Editing a minibinder against poly(A) polymerase

The target is poly(A) polymerase from Enterobacterales, possibly a single domain: MLLRDNIFGSIEEDAQRRDFTINSLYYSVADFTVRDYVGGMKDLKDGVIRLIGNPETRYREDPVRMLRAVRFAAKLGMRISPETAEPIPRLATLLNDIPPARLFEESLKLLQAGYGYETYKLLCEYHLFQPLFPTITRYFTENGDSPMERIIEQVLKNTDTRIHNDMRVNPAFLFAAMFWYPLLETAQKIAQESGLTYHDAFALAMNDVLDEPAVHWQSPNV

The starting binder has 84 residues: SDDDDENSTDEEKEERYQKALKLLRKILPRLFENSGILLNLFNQIAETKDDEKREEVVDELLDLIGEIVDEVTAEHEAEEAAAQ

Backbone model:
């Protein structure tokens, strides 16, 4: 870890403002040592993702921290400490208050960085996938074995493999794959109810489906 | 380290989001024009219990959609440049 370019407070104060202990390790060029102000070296050795400070307070301050906990756990192959993990399912709906553009950027980090399958499984385990993609989860089953779930899982596995082989995967592919069933179903319903051509019904379905998950993450009822 | 410094402004994030939505709105109708082939591939993915077969079908799907996305992206970028 290199010394951060933060001149507004002490290094100890800066370490307390970071999210996770393992992200608050500092390197001193003066004596070539690693400085650890919050216990990050022990957590790194133990393979633990631990939020700095009180977890419930920090999640209410910024609910995206719950997504970051999952992302780092998947990326680094680490477990989330019990204290950091316990509030997540209870607080997951706080993501509904986050602006859609911010959730879009986080979803790319979660699903398109080469660890998308493991990240997806953790998101589901912690109840975080539903607030990210409420339209998609309407097609999920309680036993975890729906056509939609099989498609998402396999698409993420293939995407991870391509990324690890230094191949490009356009993020639009994942979103197209996830939204395709909802689009077809909605377009069929519109065409049947309205008498519109299937082409015109599809255009209307696109507005309904794309506006709900990506534009309206602040409220699933909008 | 994997430090998520937020260097982008909210306006920059919104711009990237709206640009991604515009592109997706061009991609999805083009995929729909190929719906017979795509529906067949999606149904194979959903119905097969053979993990190796599912992986192969998704690679075919990735290739097909990738070609369409590349074509639409190039058209979109040309349209944006002409509008400037």
């Amino acid at each position: 870890m290199l010394l951060r370019d933060n001149i507004f407070g002490s290094i100890e104060e800066d370490a307390q403002r970071r999210d996770f202990t393992i992200n608050s390790l500092y390197y001193s060029v003066a004596d070539f040592t690693v400085r650890d102000y919050v216990g990050g070296m022990k957590d790194l050795k133990d393979g633990v993702i631990r939020l700095i400070g009180n977890p419930e307070t920090r999640y209410r301050e910024d609910p995206v921290r719950m997504l970051r906990a999952v992302r780092f756990a998947a990326k680094l192959g680490m477990r989330i400490s019990p204290e950091t993990a316990e509030p997540i399912p209870r607080l997951a709906t706080l993501l509904n208050d986050i602006p859609p553009a911010r959730l879009f950027e986080e979803s790319l980090k979660l699903l398109q960085a080469g660890y998308g399958y493991e990240t997806y499984k953790l998101l589901c385990e912690y109840h975080l996938f539903q607030p990210l993609f409420p339209t998609i989860t309407r097609y999920f089953t309680e036993n975890g074995d729906s056509p939609m779930e099989r498609i998402i899982e396999q698409v993420l596995k293939n995407t991870d493999t391509r990324i690890h082989n230094d191949m490009r995967v356009n993020p639009a592919f994942l979103f197209a794959a996830m939204f395709w069933y909802p689009l077809l179903e909605t377009a069929q319903k519109i065409a049947q109810e309205s008498g519109l051509t299937y082409h015109d019904a599809f255009a209307l379905a696109m507005n309904d489906v794309l506006d709900e998950p990506a534009v309206h993450w602040q409220s699933p009822n909008v | 380290s994997d430090d998520d410094d937020e260097n982008s402004t909210d306006e920059e994030k919104e711009e990237r989001y709206q640009k991604a939505l515009k592109l997706l709105r061009k991609i999805l109708p083009r995929l729909f024009e190929n719906s017979g082939i795509l529906l067949n591939l999606f149904n194979q993915i959903a119905e097969t219990k053979d993990d190796e077969k599912r992986e192969e079908v998704v690679d075919e799907l990735l290739d097909l959609i990738g070609e369409i996305v590349d074509e639409v992206t190039a058209e979109h970028e040309a349209e944006e440049a002409a509008a400037q």

The site is mostly helical. Binder helix 1 lies along hydrophobic target residues, including Phe104, Ile151, Trp180, Phe202, Met206 and Leu210. Helix 2 meets target Phe173 and the polar Gln154, Asn158 and Arg162, while the binder's acidic N-terminal loop approaches target Arg68 and Arg71.

All structures are computed, and every verdict on binding is a prediction from a modeled interface, not a measurement. Each mutant is made from the incumbent, the best design so far.

1. Q: What comes of lysine in place of Arg16, in helix 1?

A: The calculation has no real preference, so the incumbent stays. Arg16 forms a salt bridge with target Glu105, whereas lysine finds no lasting partner. Binder Lys13 picks up that bridge, which may offset the loss.

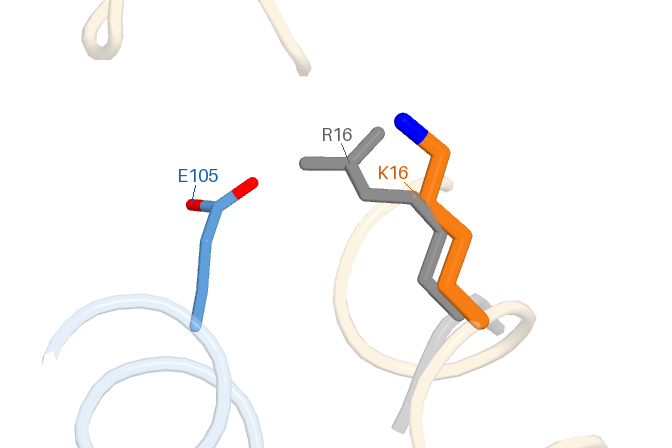
Lysine in place of Arg16 near target Glu105, with the old side chain gray, the new one orange and target residues blue. Only one of the repeated predictions is pictured each time, with dashes for its possible hydrogen bonds; the discussion ignores those that don't recur across predictions.

2. Q: How does histidine in place of Thr73, in helix 2, fare?

A: It is neither favored nor disfavored, and is not kept. Threonine only grazes target Asn170 and histidine makes no steady contact, so little seems at stake.

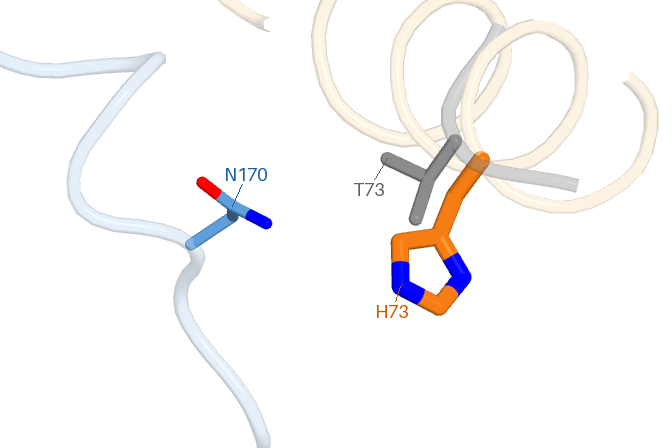
Histidine in place of Thr73, near target Asn170.

3. Q: What happens with alanine in place of Leu62, in helix 2?

A: This mutant is favored by the calculation and becomes the incumbent. Leucine rests against target Asn158, Arg162 and Phe173, and the smaller alanine keeps only Phe173. Elsewhere, binder Ile45 gains target Gln154 and binder Ala46 gains target Ile151, while other contacts lapse. These trades do not clearly explain the improvement.

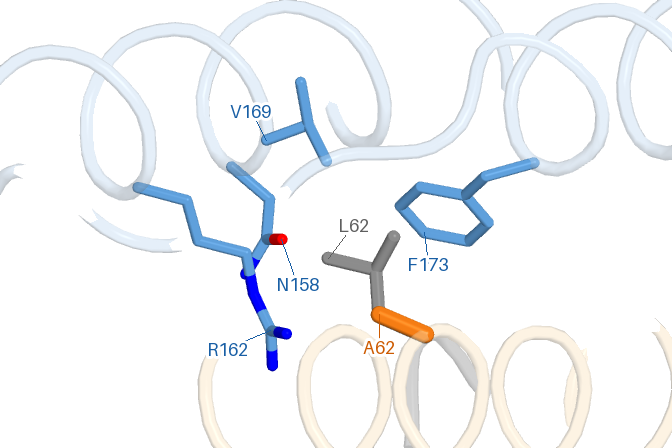
Alanine in place of Leu62, with target Asn158, Arg162, Val169 and Phe173.

4. Q: What about asparagine in place of Asp59, also in helix 2?

A: The calculation favors it, and it is carried forward. Aspartate has a hydrogen bond to target Asn158 and a salt bridge with Arg162; the neutral amide instead lies against target Gln154 and hydrogen-bonds to it. The binder also shifts, bringing its Leu24 onto target Ala176, so the benefit may come partly from the new seating.

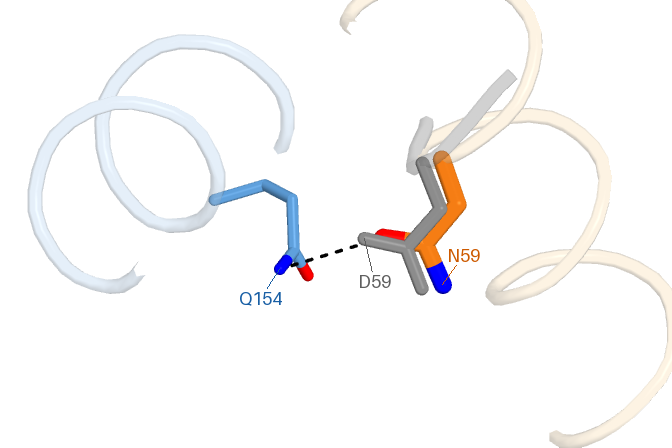
Asparagine in place of Asp59 beside target Gln154, with the old binder laid onto the new pose.

5. Q: What is the effect of lysine in place of Ile65, in helix 2?

A: It is strongly disfavored, and Ile65 stays. Isoleucine nestles among target Phe173, Ala176, Ala177 and Trp180, of which lysine retains only Phe173. This nonpolar patch probably offers nothing to repay the cost of taking a charge out of water.

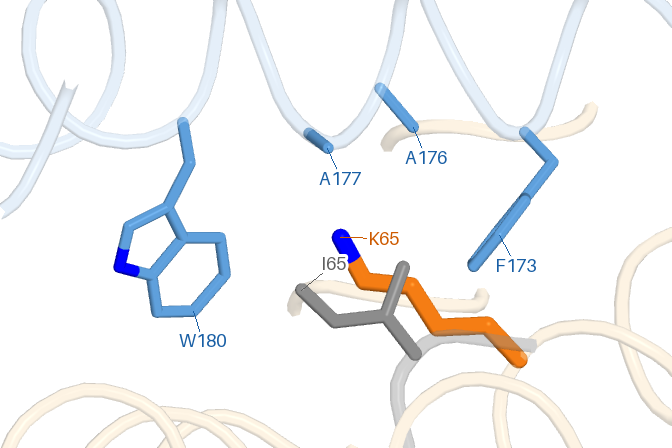
Lysine in place of Ile65, with target Phe173, Ala176, Ala177 and Trp180.

6. Q: How does glutamate in place of Asp2, in the N-terminal loop, compare?

A: The two come out about level, leaving the incumbent unchanged. Aspartate brushes target Arg18, while glutamate sits near the like-charged target Asp19. Binder Asp3 loses its salt bridge to target Arg71, at no evident cost.

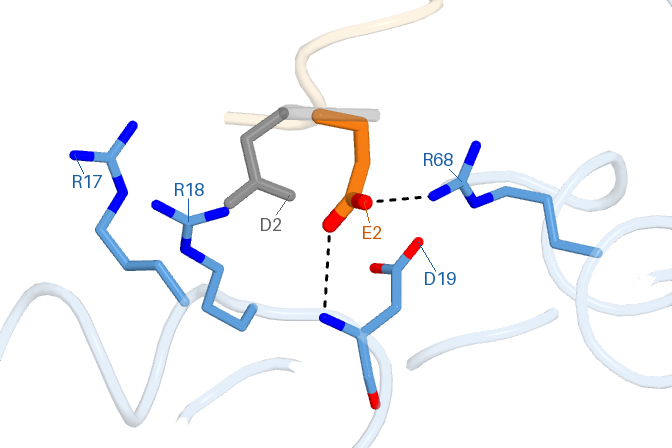
Glutamate in place of Asp2, with target Arg17, Arg18, Asp19 and Arg68.

7. Q: What follows from tryptophan in place of Leu31, in helix 1?

A: The calculation disfavors this mutant heavily, and it is dropped. Leucine fits against target Ala176 and Trp180, but tryptophan keeps only Ala176. The binder moves, and its Leu24 leaves target Phe175 and Ala176. The double ring is probably too bulky for this space.

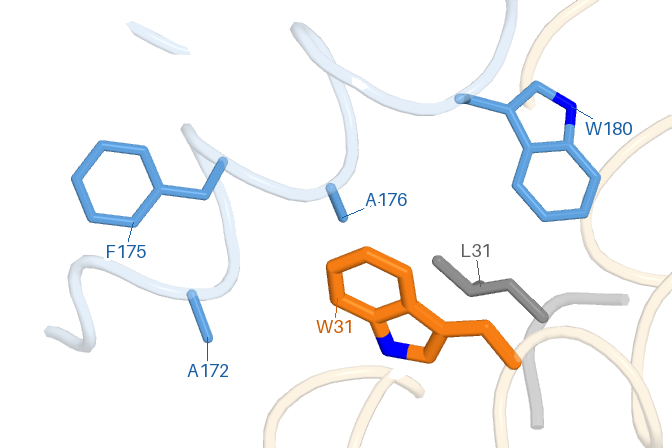
Tryptophan in place of Leu31, with target Ala172, Phe175, Ala176 and Trp180.

8. Q: What does glutamate in place of Asp3, in the loop, do?

A: It makes little difference to the calculation, so Asp3 remains. Salt bridges to target Arg68 and Arg71 give way to a faint touch on target Arg18, suggesting that these loop bridges contribute little.

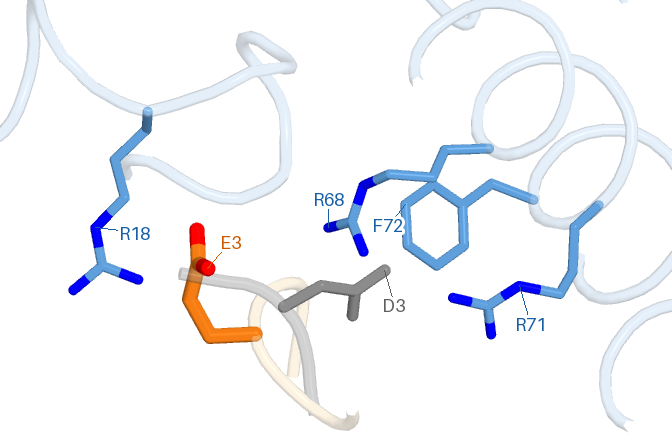
Glutamate in place of Asp3, with target Arg18, Arg68, Arg71 and Phe72.

9. Q: How does proline in place of Arg25, in helix 1, turn out?

A: Disfavored by a wide margin, it is discarded. Arginine lies along target Met206 and Leu210, hydrogen-bonds to Asn207 and pairs with Glu212. Proline instead meets target Trp217 and Pro220 as the binder changes position. Lacking a backbone amide hydrogen, it may distort the helix as well as forfeit arginine's contacts.

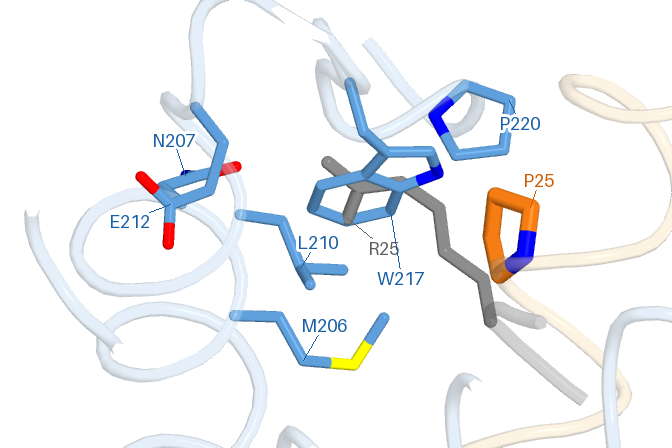
Proline in place of Arg25, with target Met206, Asn207, Leu210, Glu212, Trp217 and Pro220.

10. Q: What results from combining leucine in place of Arg25 and tryptophan in place of Leu38 (helix 1) with histidine in place of Ala62 and methionine in place of Val69 (helix 2)?

A: The set is disfavored, and the incumbent stands. Leu25 keeps target Met206 and Leu210 and adds Val215, but cannot make arginine's polar bonds. Trp38, like leucine, meets target Trp180. Where alanine makes scant contact, His62 presses on target Arg162, Val169, Asn170 and Phe173, hydrogen-bonding to the Asn170 backbone. Met69 trades target Ala172 and Phe173 for Asn170 and Pro171. No single edit can be blamed.

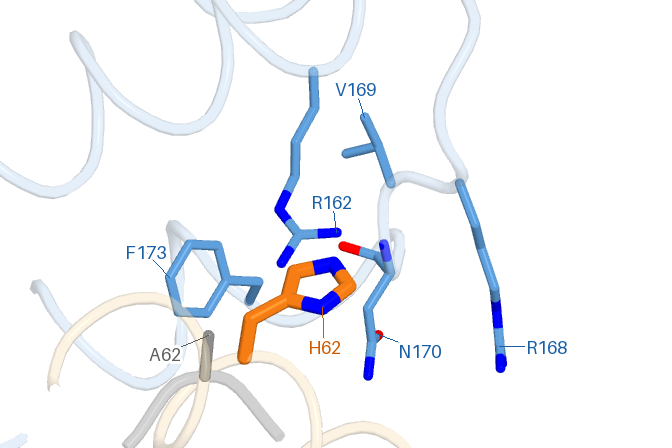
Histidine in place of Ala62 near target Arg162, Val169, Asn170 and Phe173, with the old binder laid onto the new pose.

11. Q: Where does asparagine in place of Ala46, in helix 1, leave the design?

A: The calculation finds a near tie, and Ala46 stays. Both side chains touch target Pro147, and the added amide finds no hydrogen bond to the target.

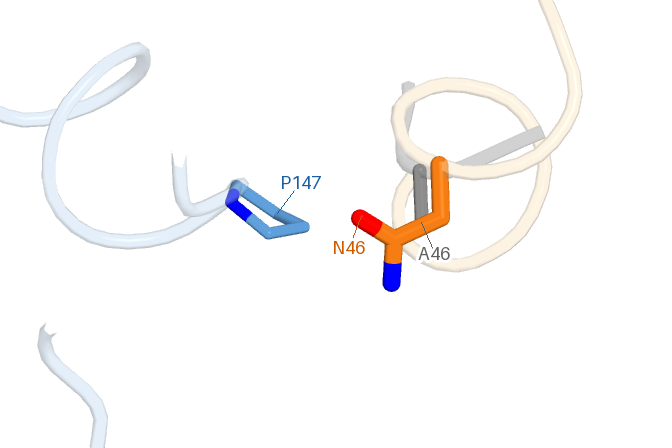
Asparagine in place of Ala46, beside target Pro147.

12. Q: What results from combining glutamate in place of Asp2 (loop), arginine in place of Tyr17 and leucine in place of Pro29 (helix 1), and leucine in place of Ala62 (helix 2)?

A: The calculation favors the set, and all four edits enter the incumbent. Binder Arg17 preserves tyrosine's packing against target Pro100, Ala101 and Phe104 and adds a salt bridge to Glu212. Leu29 keeps target Phe202, loses Met206, and may suit a helix better than proline. The restored Leu62 reaches target Gln154, Val155 and Phe173 more fully than alanine, while Glu2 has no steady partner. The new bridge and a more regular helix are plausible contributors, but neither is tested alone.

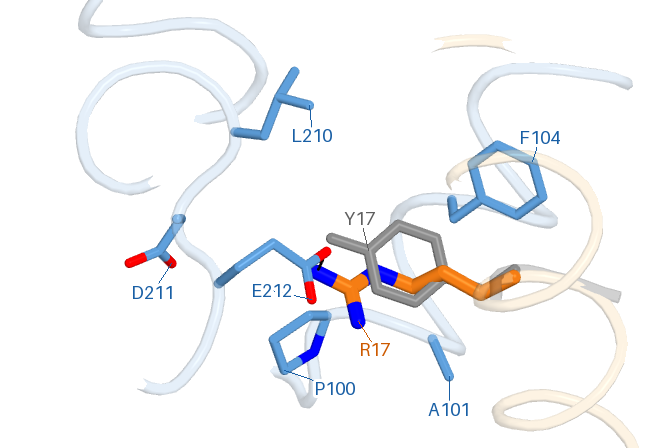
Arginine in place of Tyr17, with target Pro100, Ala101, Phe104 and Glu212.

13. Q: What happens with aspartate in place of Glu2, reversing the loop edit?

A: Neither version is clearly favored, so Glu2 stays. Aspartate gains a salt bridge with target Arg71 where glutamate has no stable contact, again suggesting that loop bridges count for little.

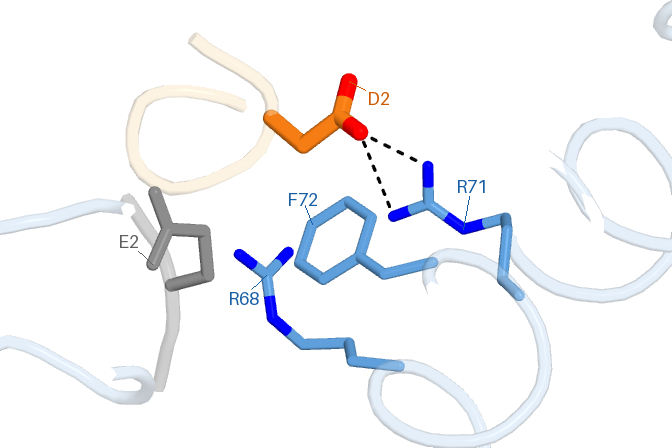
Aspartate in place of Glu2 near target Arg68, Arg71 and Phe72, with the old binder laid onto the new pose.

14. Q: How does valine in place of Ile27, in helix 1, fare?

A: The calculation is essentially indifferent, and Ile27 is retained. Both branched side chains merely skim target Ala172 and Ala176, so losing one carbon probably removes little packing.

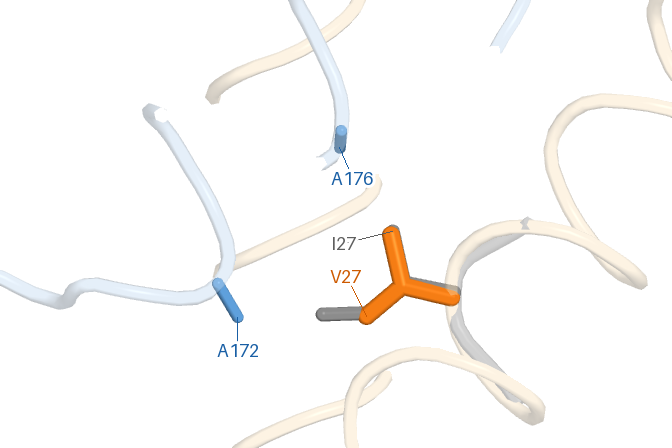
Valine in place of Ile27, near target Ala172 and Ala176.

15. Q: What comes of proline in place of Gly66, in helix 2?

A: This mutant is sharply disfavored and is set aside. Proline packs against target Phe173, which glycine hardly reaches. However, binder Glu55 and Asn59 lose target Gln154, and Asn59 loses the hydrogen bond it makes to target Asn158 in the incumbent. Proline probably disturbs the helix that presents them.

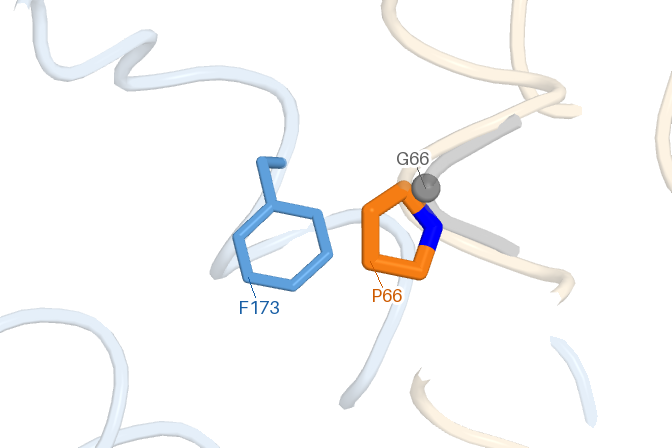
Proline in place of Gly66, beside target Phe173.

16. Q: What results from combining methionine in place of Arg25 and glutamine in place of Phe42 (helix 1) with alanine in place of Leu62 and valine in place of Thr73 (helix 2)?

A: The calculation disfavors the combination, and none of it is kept. Met25 holds target Met206 but swaps Leu210 for Trp217. Gln42 keeps target Pro147, Trp180 and Tyr181 but loses Met148 and Ile151. Ala62 reduces leucine's packing to glancing contacts, and Val73 touches target Asn170 without threonine's hydrogen bond. Thinner hydrophobic packing may be responsible, though the edits cannot be separated.

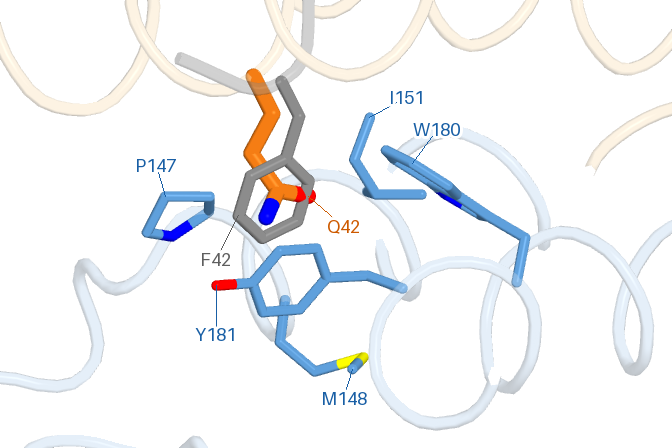
Glutamine in place of Phe42, with target Pro147, Met148, Ile151, Trp180 and Tyr181.

The best design overall is mutant 12: SEDDDENSTDEEKEERRQKALKLLRKILLRLFENSGILLNLFNQIAETKDDEKREEVVNELLDLIGEIVDEVTAEHEAEEAAAQ

It differs from the start at Glu2, Arg17, Leu29 and Asn59, position 62 having returned to leucine. The calculation favors it greatly over the starting design and predicts its interface with confidence.

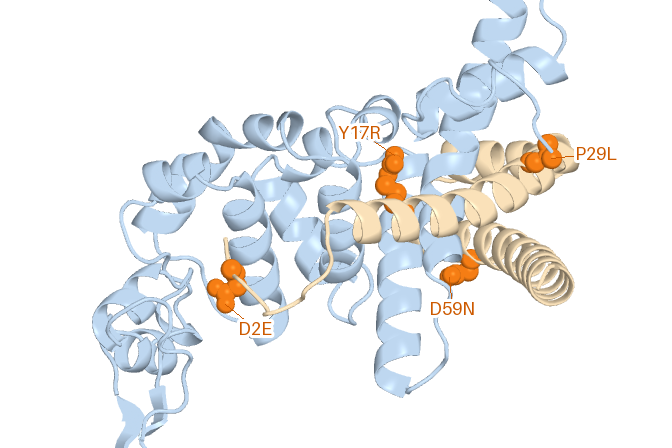
The final complex, with the target pale blue, the binder pale orange and side chains that differ from the start as orange spheres.

What does this target want? The predictions favor two helices with a closely fitted hydrophobic face. Binder Leu28, Leu31, Leu38, Phe42, Leu61 and Ile65 gather around target Trp180, while binder Leu29 and Phe32 cover target Phe202. At the edges, the favored design uses Arg17 to pack and pair with target Glu212, Arg25 to lie along target Met206 and Leu210, and a neutral amide at 59 facing target Gln154 and Asn158.

Position 62 is less settled: alanine is favored as a lone edit early on, yet the best design carries leucine. The single edits tried at binder positions 2, 3, 16, 27, 46 and 73 matter little. The predictions argue against a charge at 65, a bulky ring at 31, and proline at 25 or 66.